# Fitting a minibinder to cobalamin adenosyltransferase

How does a small helical protein hold on to a surface that is partly oily and partly charged? It has to cover the nonpolar patches while supplying partners for any polar groups it takes out of water. That is the problem posed by our target, a cobalamin adenosyltransferase from Burkholderiales.

Target sequence: MTNRLSTIVTKTGDTGTTGLADGQRLPKSHPRICAIGEVDELNSHIGLLISQLQHMNSNEIEQHLGLLSSIQHALFDLGSELAIPGYNALSESILTKIEQSIESMLEQLPPLKEFILPGGTQEASQSHICRSVSRRSERALVALNNEEPISDLSMQLVNRLSDYFFVLARELNRLAKRTDIFWQKSEQ

Our starting binder has 65 residues in three helices: MEEILKKVEEFIKQHGDDIRLAELAYRIAESLLKKVIEEGDTPENIEYARELYELAKETYESHFQ

Computed backbone of the complex, before any changes:
Amino acid sequence: MTNRLSTIVTKTGDTGTTGLADGQRLPKSHPRICAIGEVDELNSHIGLLISQLQHMNSNEIEQHLGLLSSIQHALFDLGSELAIPGYNALSESILTKIEQSIESMLEQLPPLKEFILPGGTQEASQSHICRSVSRRSERALVALNNEEPISDLSMQLVNRLSDYFFVLARELNRLAKRTDIFWQKSEQ
Amino acid sequence: MEEILKKVEEFIKQHGDDIRLAELAYRIAESLLKKVIEEGDTPENIEYARELYELAKETYESHFQ
């Protein structure tokens, strides 16, 4: 006797016979799907940063790895909320942890007097990539929010992450005893 | 709850051919099933969440034939 749920979802895009005008699915360009994709890309870049940091050996790095892992879980939860309006998965606790980490790192960093260029160690450079991708993800969430409102927490998380990865890049350079790369005017 | 489960079903049907979106749907369906069992929902919602979990799992796993 077969299960009542024997009907299986058919892969509609595989045949090129979907309702898409040119054989592509129109929902993939929808602001909601674009936002999910941007958040997934950000999370992949964080995965690379984690991989790079796992070969370093210090208590400070272990604390950063712990928070980065929590951020990855939160970004998956964010993706879930973007996919299913009304589904609640994010907790405000991640914002608090991020803000506390920013403050803790800033206590060890000199005040910035100049603009910095993205760079330094490989890990700091990757953190700057995460920063810029966080900003792109925020633009995608704003675009979605303009059409279909999303939670304030979702917007706050992505906005805060760009600040976090900026400060983390500086922290990673500091831990490696490497100076940040300062912008210099091309003419004086 | 039922409205959320219906949205997940629609998402699976519309996006299940994308492996990353199918994976996302599978994780959401798993989480919802755990929630309705642990918190105690109506028998109808528990059955619906179970059916969605199996659908999402089959949809995701179909990418690995």

All structures and binding changes here are computed, not measured. Edits are always in the binder, and each variant is compared with the parent, the best design so far.

## 1. His15→Tyr

His15, in the binder's first helix, rests on target Ile33. The edit is predicted to leave binding about unchanged. Tyrosine keeps that contact and hydrogen-bonds to the backbone of target Leu26 as the binder shifts, but the extra bond brings no evident gain. The parent stays.

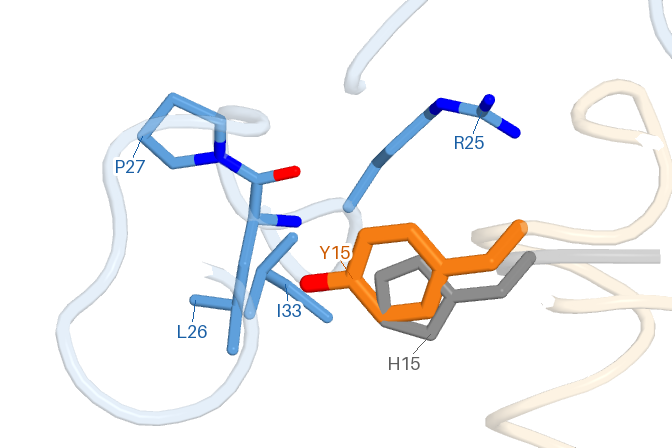
His15→Tyr near target Leu26 and Ile33, with the old side chain gray, the new one orange and target residues blue. Dashes in these pictures mark polar contacts in a single prediction; the text goes by what most predictions agree on, which may be fewer bonds.

## 2. Lys7→Tyr and Thr59→Trp

Lys7, in helix 1, lies against target Ile84 and hydrogen-bonds to the Pro85 backbone; Thr59, in helix 3, has no steady partner. With these edits, we expect far weaker binding. No reliable placement emerges, so losing lysine's combination of oily stem and polar tip is only a possible cause.

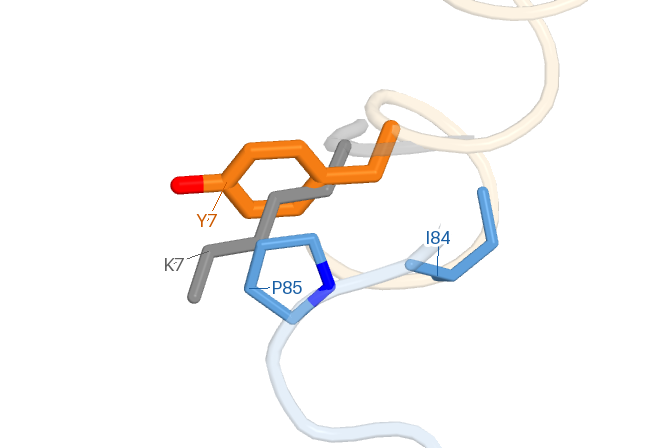
Lys7→Tyr beside target Ile84 and Pro85.

## 3. Lys7→Leu and Phe11→His

Lys7 changes along with Phe11, whose ring covers target Ile36, Ala83 and Ile84. The binder is now predicted to bind far less readily. Again it cannot be placed with confidence. Leucine offers no side-chain hydrogen bond, and histidine is polar for such an oily patch; either could matter.

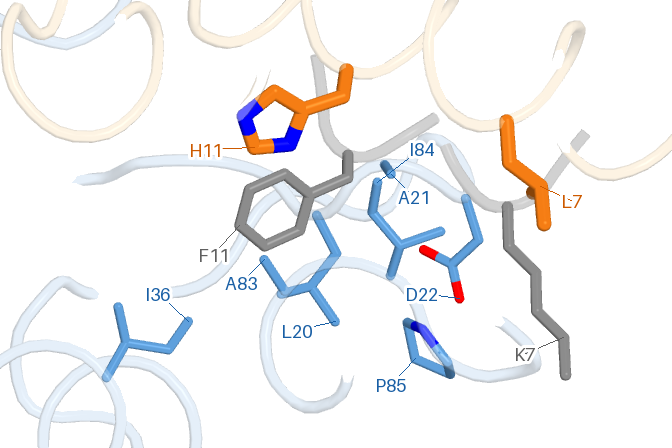
Lys7→Leu and Phe11→His near target Ile36, Ala83, Ile84 and Pro85.

## 4. Arg27→Tyr

Arg27, in helix 2, leans on target Phe76. In the model, this edit appears neutral. Tyrosine retains Phe76, reaches Ser80 and hydrogen-bonds to Asp77. The binder also shifts, picking up target Arg4 and Leu5 while its Ile4 leaves target Tyr87, so gains and losses may cancel. We keep the parent.

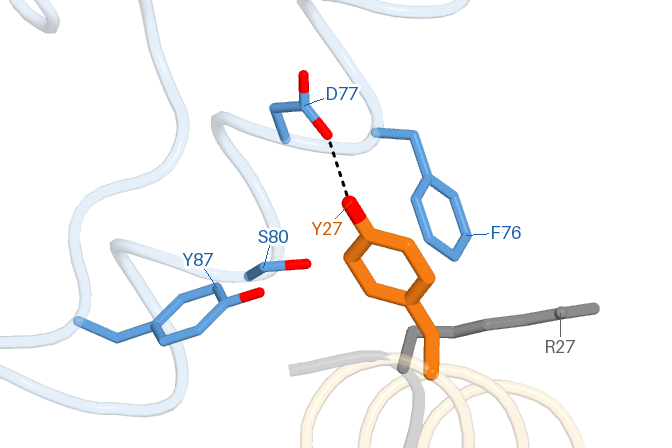
Arg27→Tyr with target Phe76, Asp77 and Ser80.

## 5. Val8→Tyr, Leu21→Ile, Leu24→Thr and Ser31→Ala

On the target, Val8 touches Ile84, Leu21 touches Ile33, Leu24 covers Phe76 and Gly79, and Ser31 hydrogen-bonds to Tyr87. This variant is predicted to lower affinity sharply. It finds no convincing docking position, and with four contacts disturbed together, we cannot single one out.

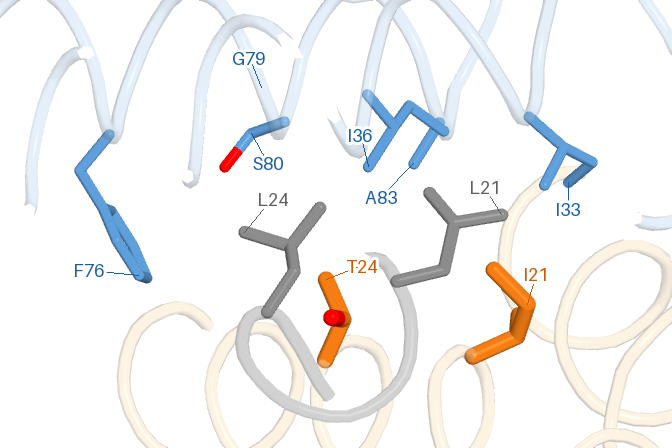
Leu24→Thr and Leu21→Ile near target Ile33, Ile36, Phe76 and Gly79.

## 6. Lys7→Ser, Gln14→Glu, Leu21→Tyr and Glu51→Lys

Lys7 holds target Ile84 and Pro85, and Leu21 meets target Ile33; the other two have no regular partners. The edits greatly weaken predicted binding. Tyr21 still meets Ile33, but Ser7 only grazes Ile84 and loses the backbone bond. Serine's short reach is one plausible cause.

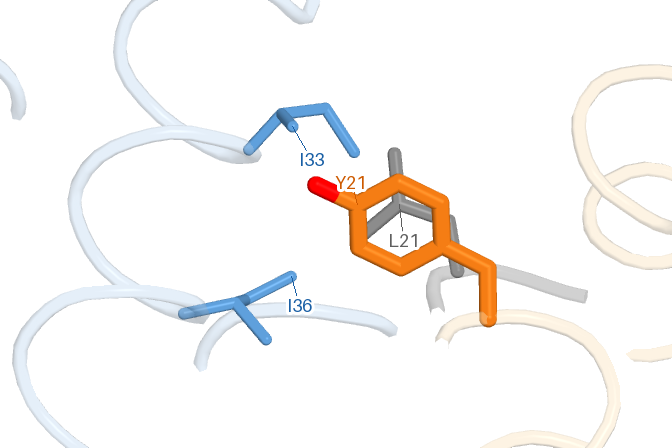
Leu21→Tyr beside target Ile33 and Ile36.

## 7. Asp18→Glu, Leu24→Phe, Glu51→Asp and Glu58→Asp

Asp18, in a loop, brushes target Lys28, and Leu24 sits on target Phe76 and Gly79; neither glutamate holds a steady contact. So edited, the binder is expected to bind less strongly. Glu18 forms salt bridges with target Arg25 and Lys28, and Phe24 adds target Ile36. Yet binder Ile4 and Lys7 lose packing, perhaps because the larger ring displaces helix 1.

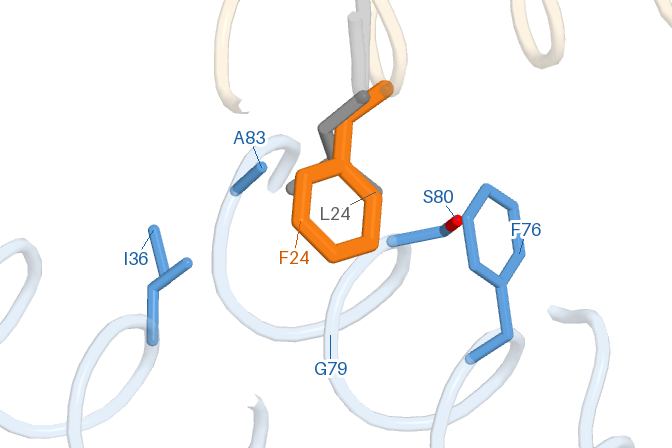
Leu24→Phe among target Ile36, Phe76 and Gly79.

## 8. Leu32→Ile

Leu32, in helix 2, lies against target Tyr87. With isoleucine, the binder is predicted to bind more readily, and this becomes the parent. The partner is still Tyr87, though the binder shifts. Branching nearer the backbone may suit that ring, but the contacts alone do not explain the gain.

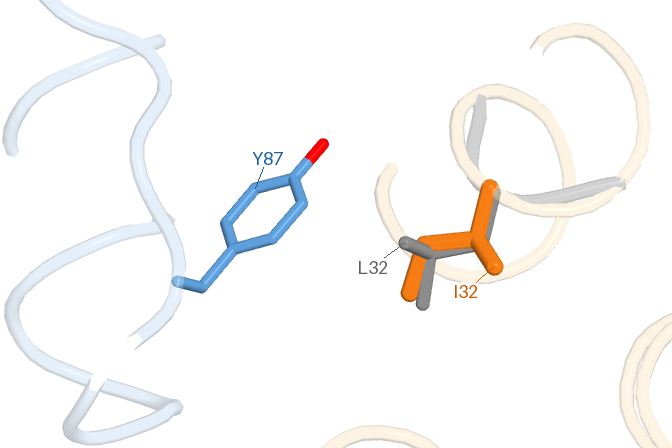
Leu32→Ile beside target Tyr87, with the old binder laid onto the new pose.

## 9. Phe11→Leu and Gln65→Leu

Phe11 spans target Ile36, Ala83 and Ile84, while the terminal Gln65 skims target Arg4. In the model, the pair appears to compromise binding severely. Leu11 keeps only Ile84, Leu65 has no steady contact, and helix 2 rearranges its contacts. With histidine's earlier showing, this suggests that the patch needs a broad, nonpolar ring.

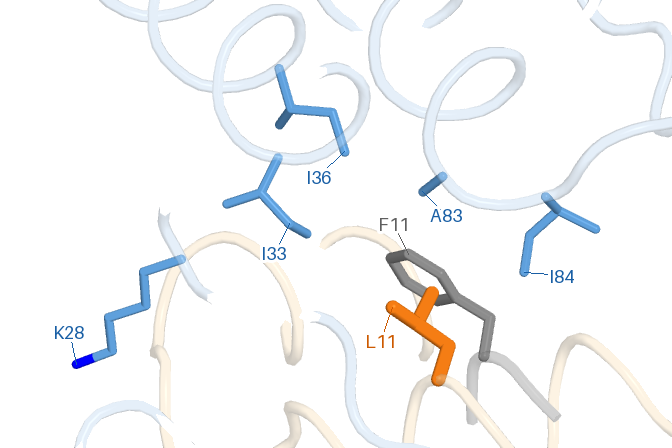
Phe11→Leu near target Ile36, Ala83 and Ile84.

## 10. His15→Tyr, Glu23→Arg, Ile28→Thr and Thr59→Val

His15 touches target Ile33, and Ile28, in helix 2, touches target Ser80, Ile84 and Tyr87; Glu23 and Thr59 lack steady partners. The variant is predicted to enhance affinity, and all four edits carry forward.

Thr28 gives up Ile84 but hydrogen-bonds to Ser80, plausibly a better match for that hydroxyl. Tyr15 adds target Leu26, and Val59 grazes target Val9. Arg23 has no steady contact here, although it replaces a negative charge near target Asp40. No single edit can claim the credit.

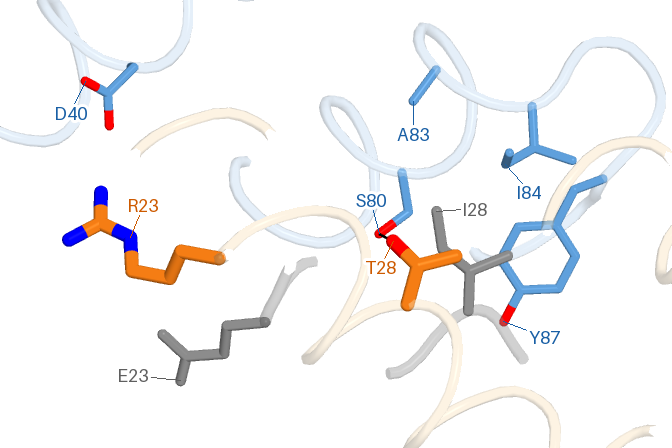
Ile28→Thr and Glu23→Arg with target Asp40, Ser80, Ile84 and Tyr87.

## 11. Gln14→Asn and Arg27→Tyr

Gln14, in helix 1, just reaches target Gln24, and Arg27 rests on target Phe76. These edits strengthen predicted binding, giving us a new parent. Asn14 nestles against target Arg25 with a backbone hydrogen bond, and Tyr27 again bonds to target Asp77. Since tyrosine alone was neutral earlier, the gain may come from asparagine, the combination or the changed parent.

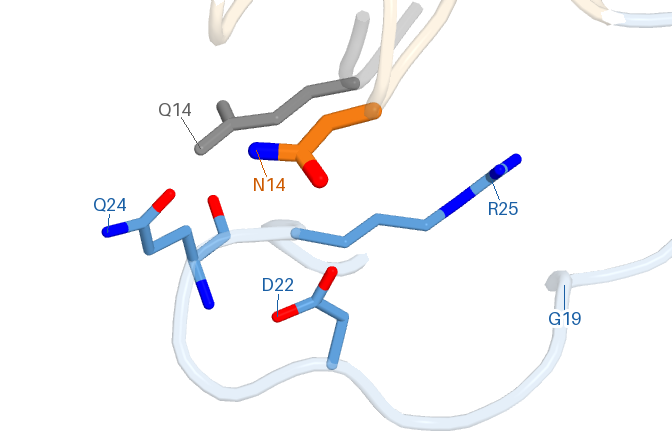
Gln14→Asn near target Gln24 and Arg25.

## 12. Ile12→Tyr and Gly16→Trp

Neither Ile12, in helix 1, nor Gly16, in the following loop, steadily touches the target. With these edits, we expect much weaker binding. Tyr12 finds target Ile8, Trp16 finds no lasting partner, and binder Lys35 loses its bond to the target Asn88 backbone. Glycine permits turns that tryptophan resists, so the binder's own shape may suffer. The parent stays.

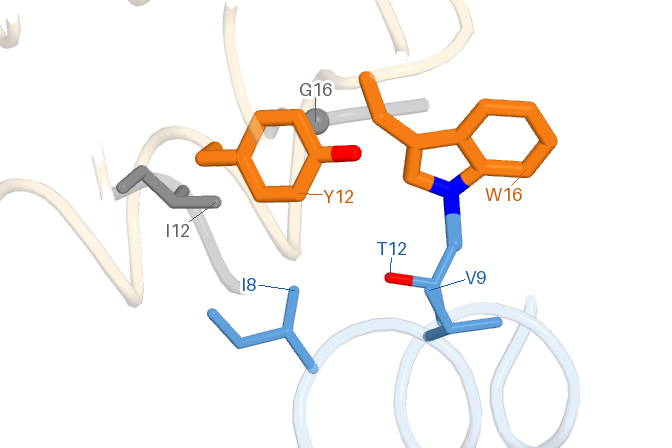
Gly16→Trp and Ile12→Tyr, with target Ile8, Val9 and Thr12.

## 13. Ser31→Lys and Lys35→Glu

In helix 2, Ser31 now only brushes target Tyr87, and Lys35 bonds to the target Asn88 backbone. The edited binder is predicted to bind about as before. Lys31 forms a salt bridge with target Asp77, while Glu35 trades Asn88 for a hydrogen bond to Tyr87. These exchanges may roughly balance, and we keep the parent.

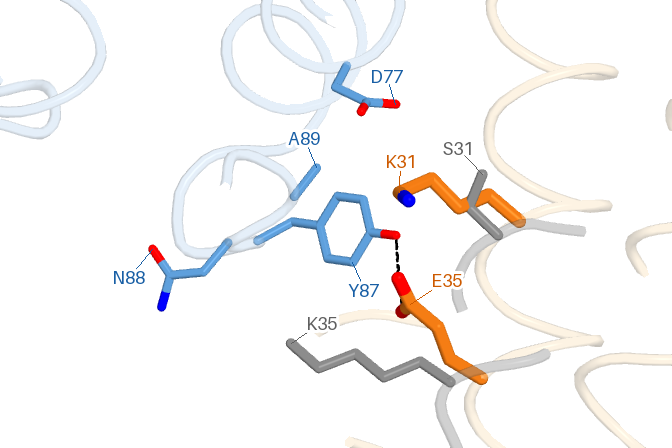
Ser31→Lys and Lys35→Glu near target Asp77, Tyr87 and Asn88.

## 14. Arg23→Lys and Thr28→Ile

In this parent, Arg23 forms a salt bridge with target Asp40, while Thr28 bonds to target Ser80 and touches Tyr87. In the model, the edits appear to compromise binding heavily. Lys23 does not sustain the bridge, and Ile28 regains target Ile84 but loses the hydrogen bond and Tyr87. Either polar loss could be responsible.

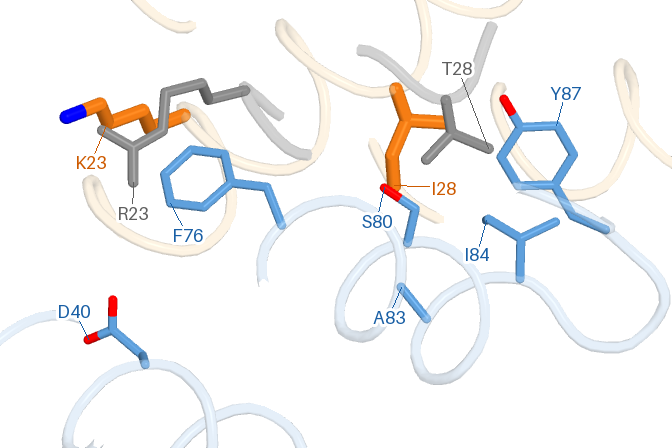
Thr28→Ile and Arg23→Lys with target Asp40, Ser80, Ile84 and Tyr87.

## 15. Glu10→Ala and Arg20→Ser

Glu10, in helix 1, has no steady partner; Arg20, in helix 2, also pairs with target Asp40. The variant is predicted to preserve affinity. Ser20 scarcely reaches Asp40, and Ala10 grazes target Ala21 and Gly23. New bonds from binder Asn14 and Tyr15 to the target backbone may compensate. Neither edit is kept.

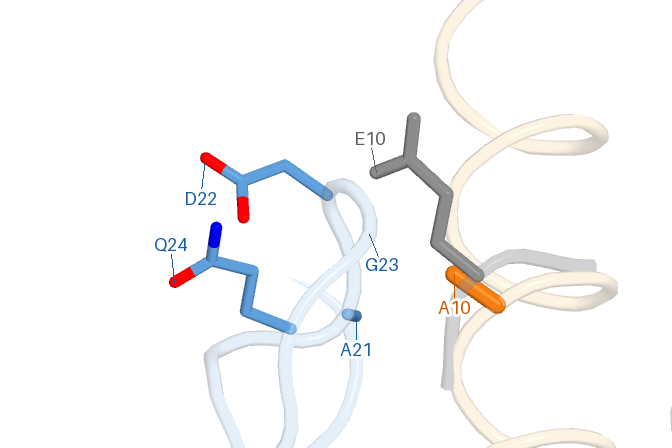
Glu10→Ala near target Ala21 and Gly23.

## 16. Val8→Leu and Glu58→Tyr

Val8 sits against target Ile84, and Glu58, in helix 3, has no regular contact. The edits leave predicted binding essentially unchanged. Leu8 keeps Ile84, and Tyr58 reaches target Leu5. That contact near the target's chain end may be too peripheral to help, and the parent stands.

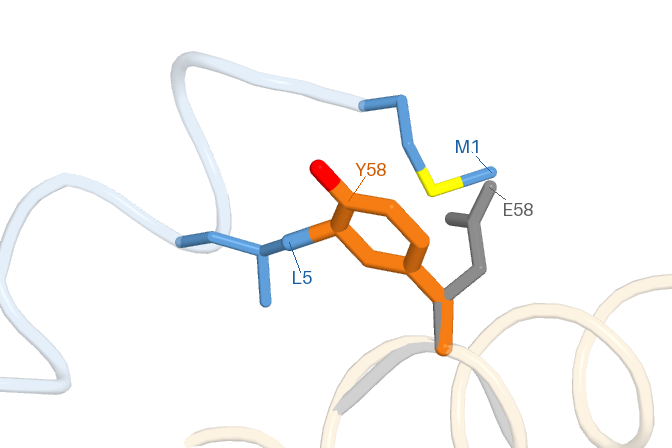
Glu58→Tyr near target Met1 and Leu5, with the old binder laid onto the new pose.

## 17. Arg20→Ser

Here Arg20, which pairs with target Asp40, changes alone. With serine, we expect the binder to bind about as strongly. The bridge disappears, while binder Asp18 gains one with target Lys28. Arg20 seems dispensable, perhaps because Arg23 can also serve Asp40. The parent stays.

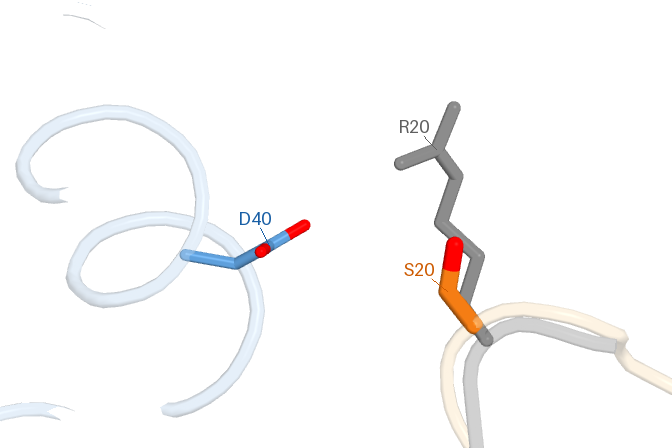
Arg20→Ser beside target Asp40.

## 18. Thr28→Arg

Thr28 bonds to target Ser80 and rests against it and Tyr87. With arginine, the binder is predicted to bind far less readily. Arg28 makes wider contact, including hydrogen bonds to the target Ile84 and Tyr87 backbones. But the Ser80 bond goes, binder Ile4 and Lys7 leave target Ile84, and Lys7 releases Pro85. The long side chain probably crowds out helix 1.

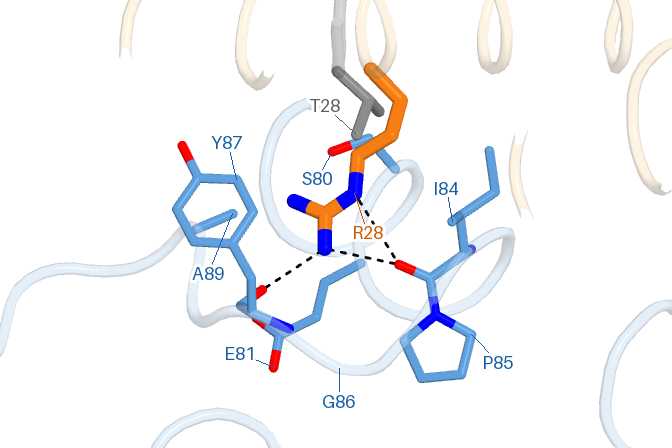
Thr28→Arg among target Ser80, Glu81, Ile84 and Tyr87.

## What this target wants

The best design is variant 11: MEEILKKVEEFIKNYGDDIRLARLAYYTAESILKKVIEEGDTPENIEYARELYELAKEVYESHFQ

It carries Gln14→Asn, His15→Tyr, Glu23→Arg, Arg27→Tyr, Ile28→Thr, Leu32→Ile and Thr59→Val. It is predicted to bind far better than the starting binder, through a confidently modelled interface.

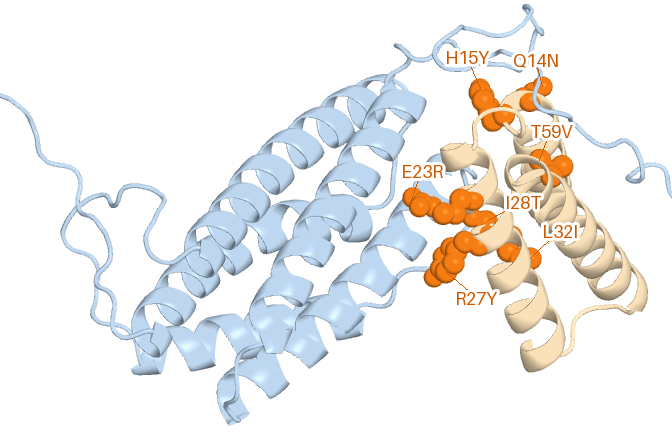
The final complex, with the target pale blue, the binder pale orange and side chains that differ from the start as orange spheres.

The predictions favor nonpolar cover over the target's stretch from Ala83 to Tyr87, supplied by binder Ile4, Val8, Phe11 and Ile32, with Lys7 adding a bond to the Pro85 backbone. Binder Leu24 covers target Ile36, Gly79 and Ala83.

Around that core, they favor well-placed polar groups: binder Thr28 for target Ser80, Tyr27 for Asp77, Arg23 for Asp40, and Asn14, Tyr15 and Asp17 for the loop around Arg25. Binder positions 20, 31 and 35 appear more forgiving.

They most clearly discourage a long arginine at binder position 28. Replacing Lys7, Phe11, Leu21, Leu24 or Gly16 also looks risky, though each was changed only alongside other residues. Above all, the predictions favor new contacts that leave helix 1 seated on target Ile84 and Pro85.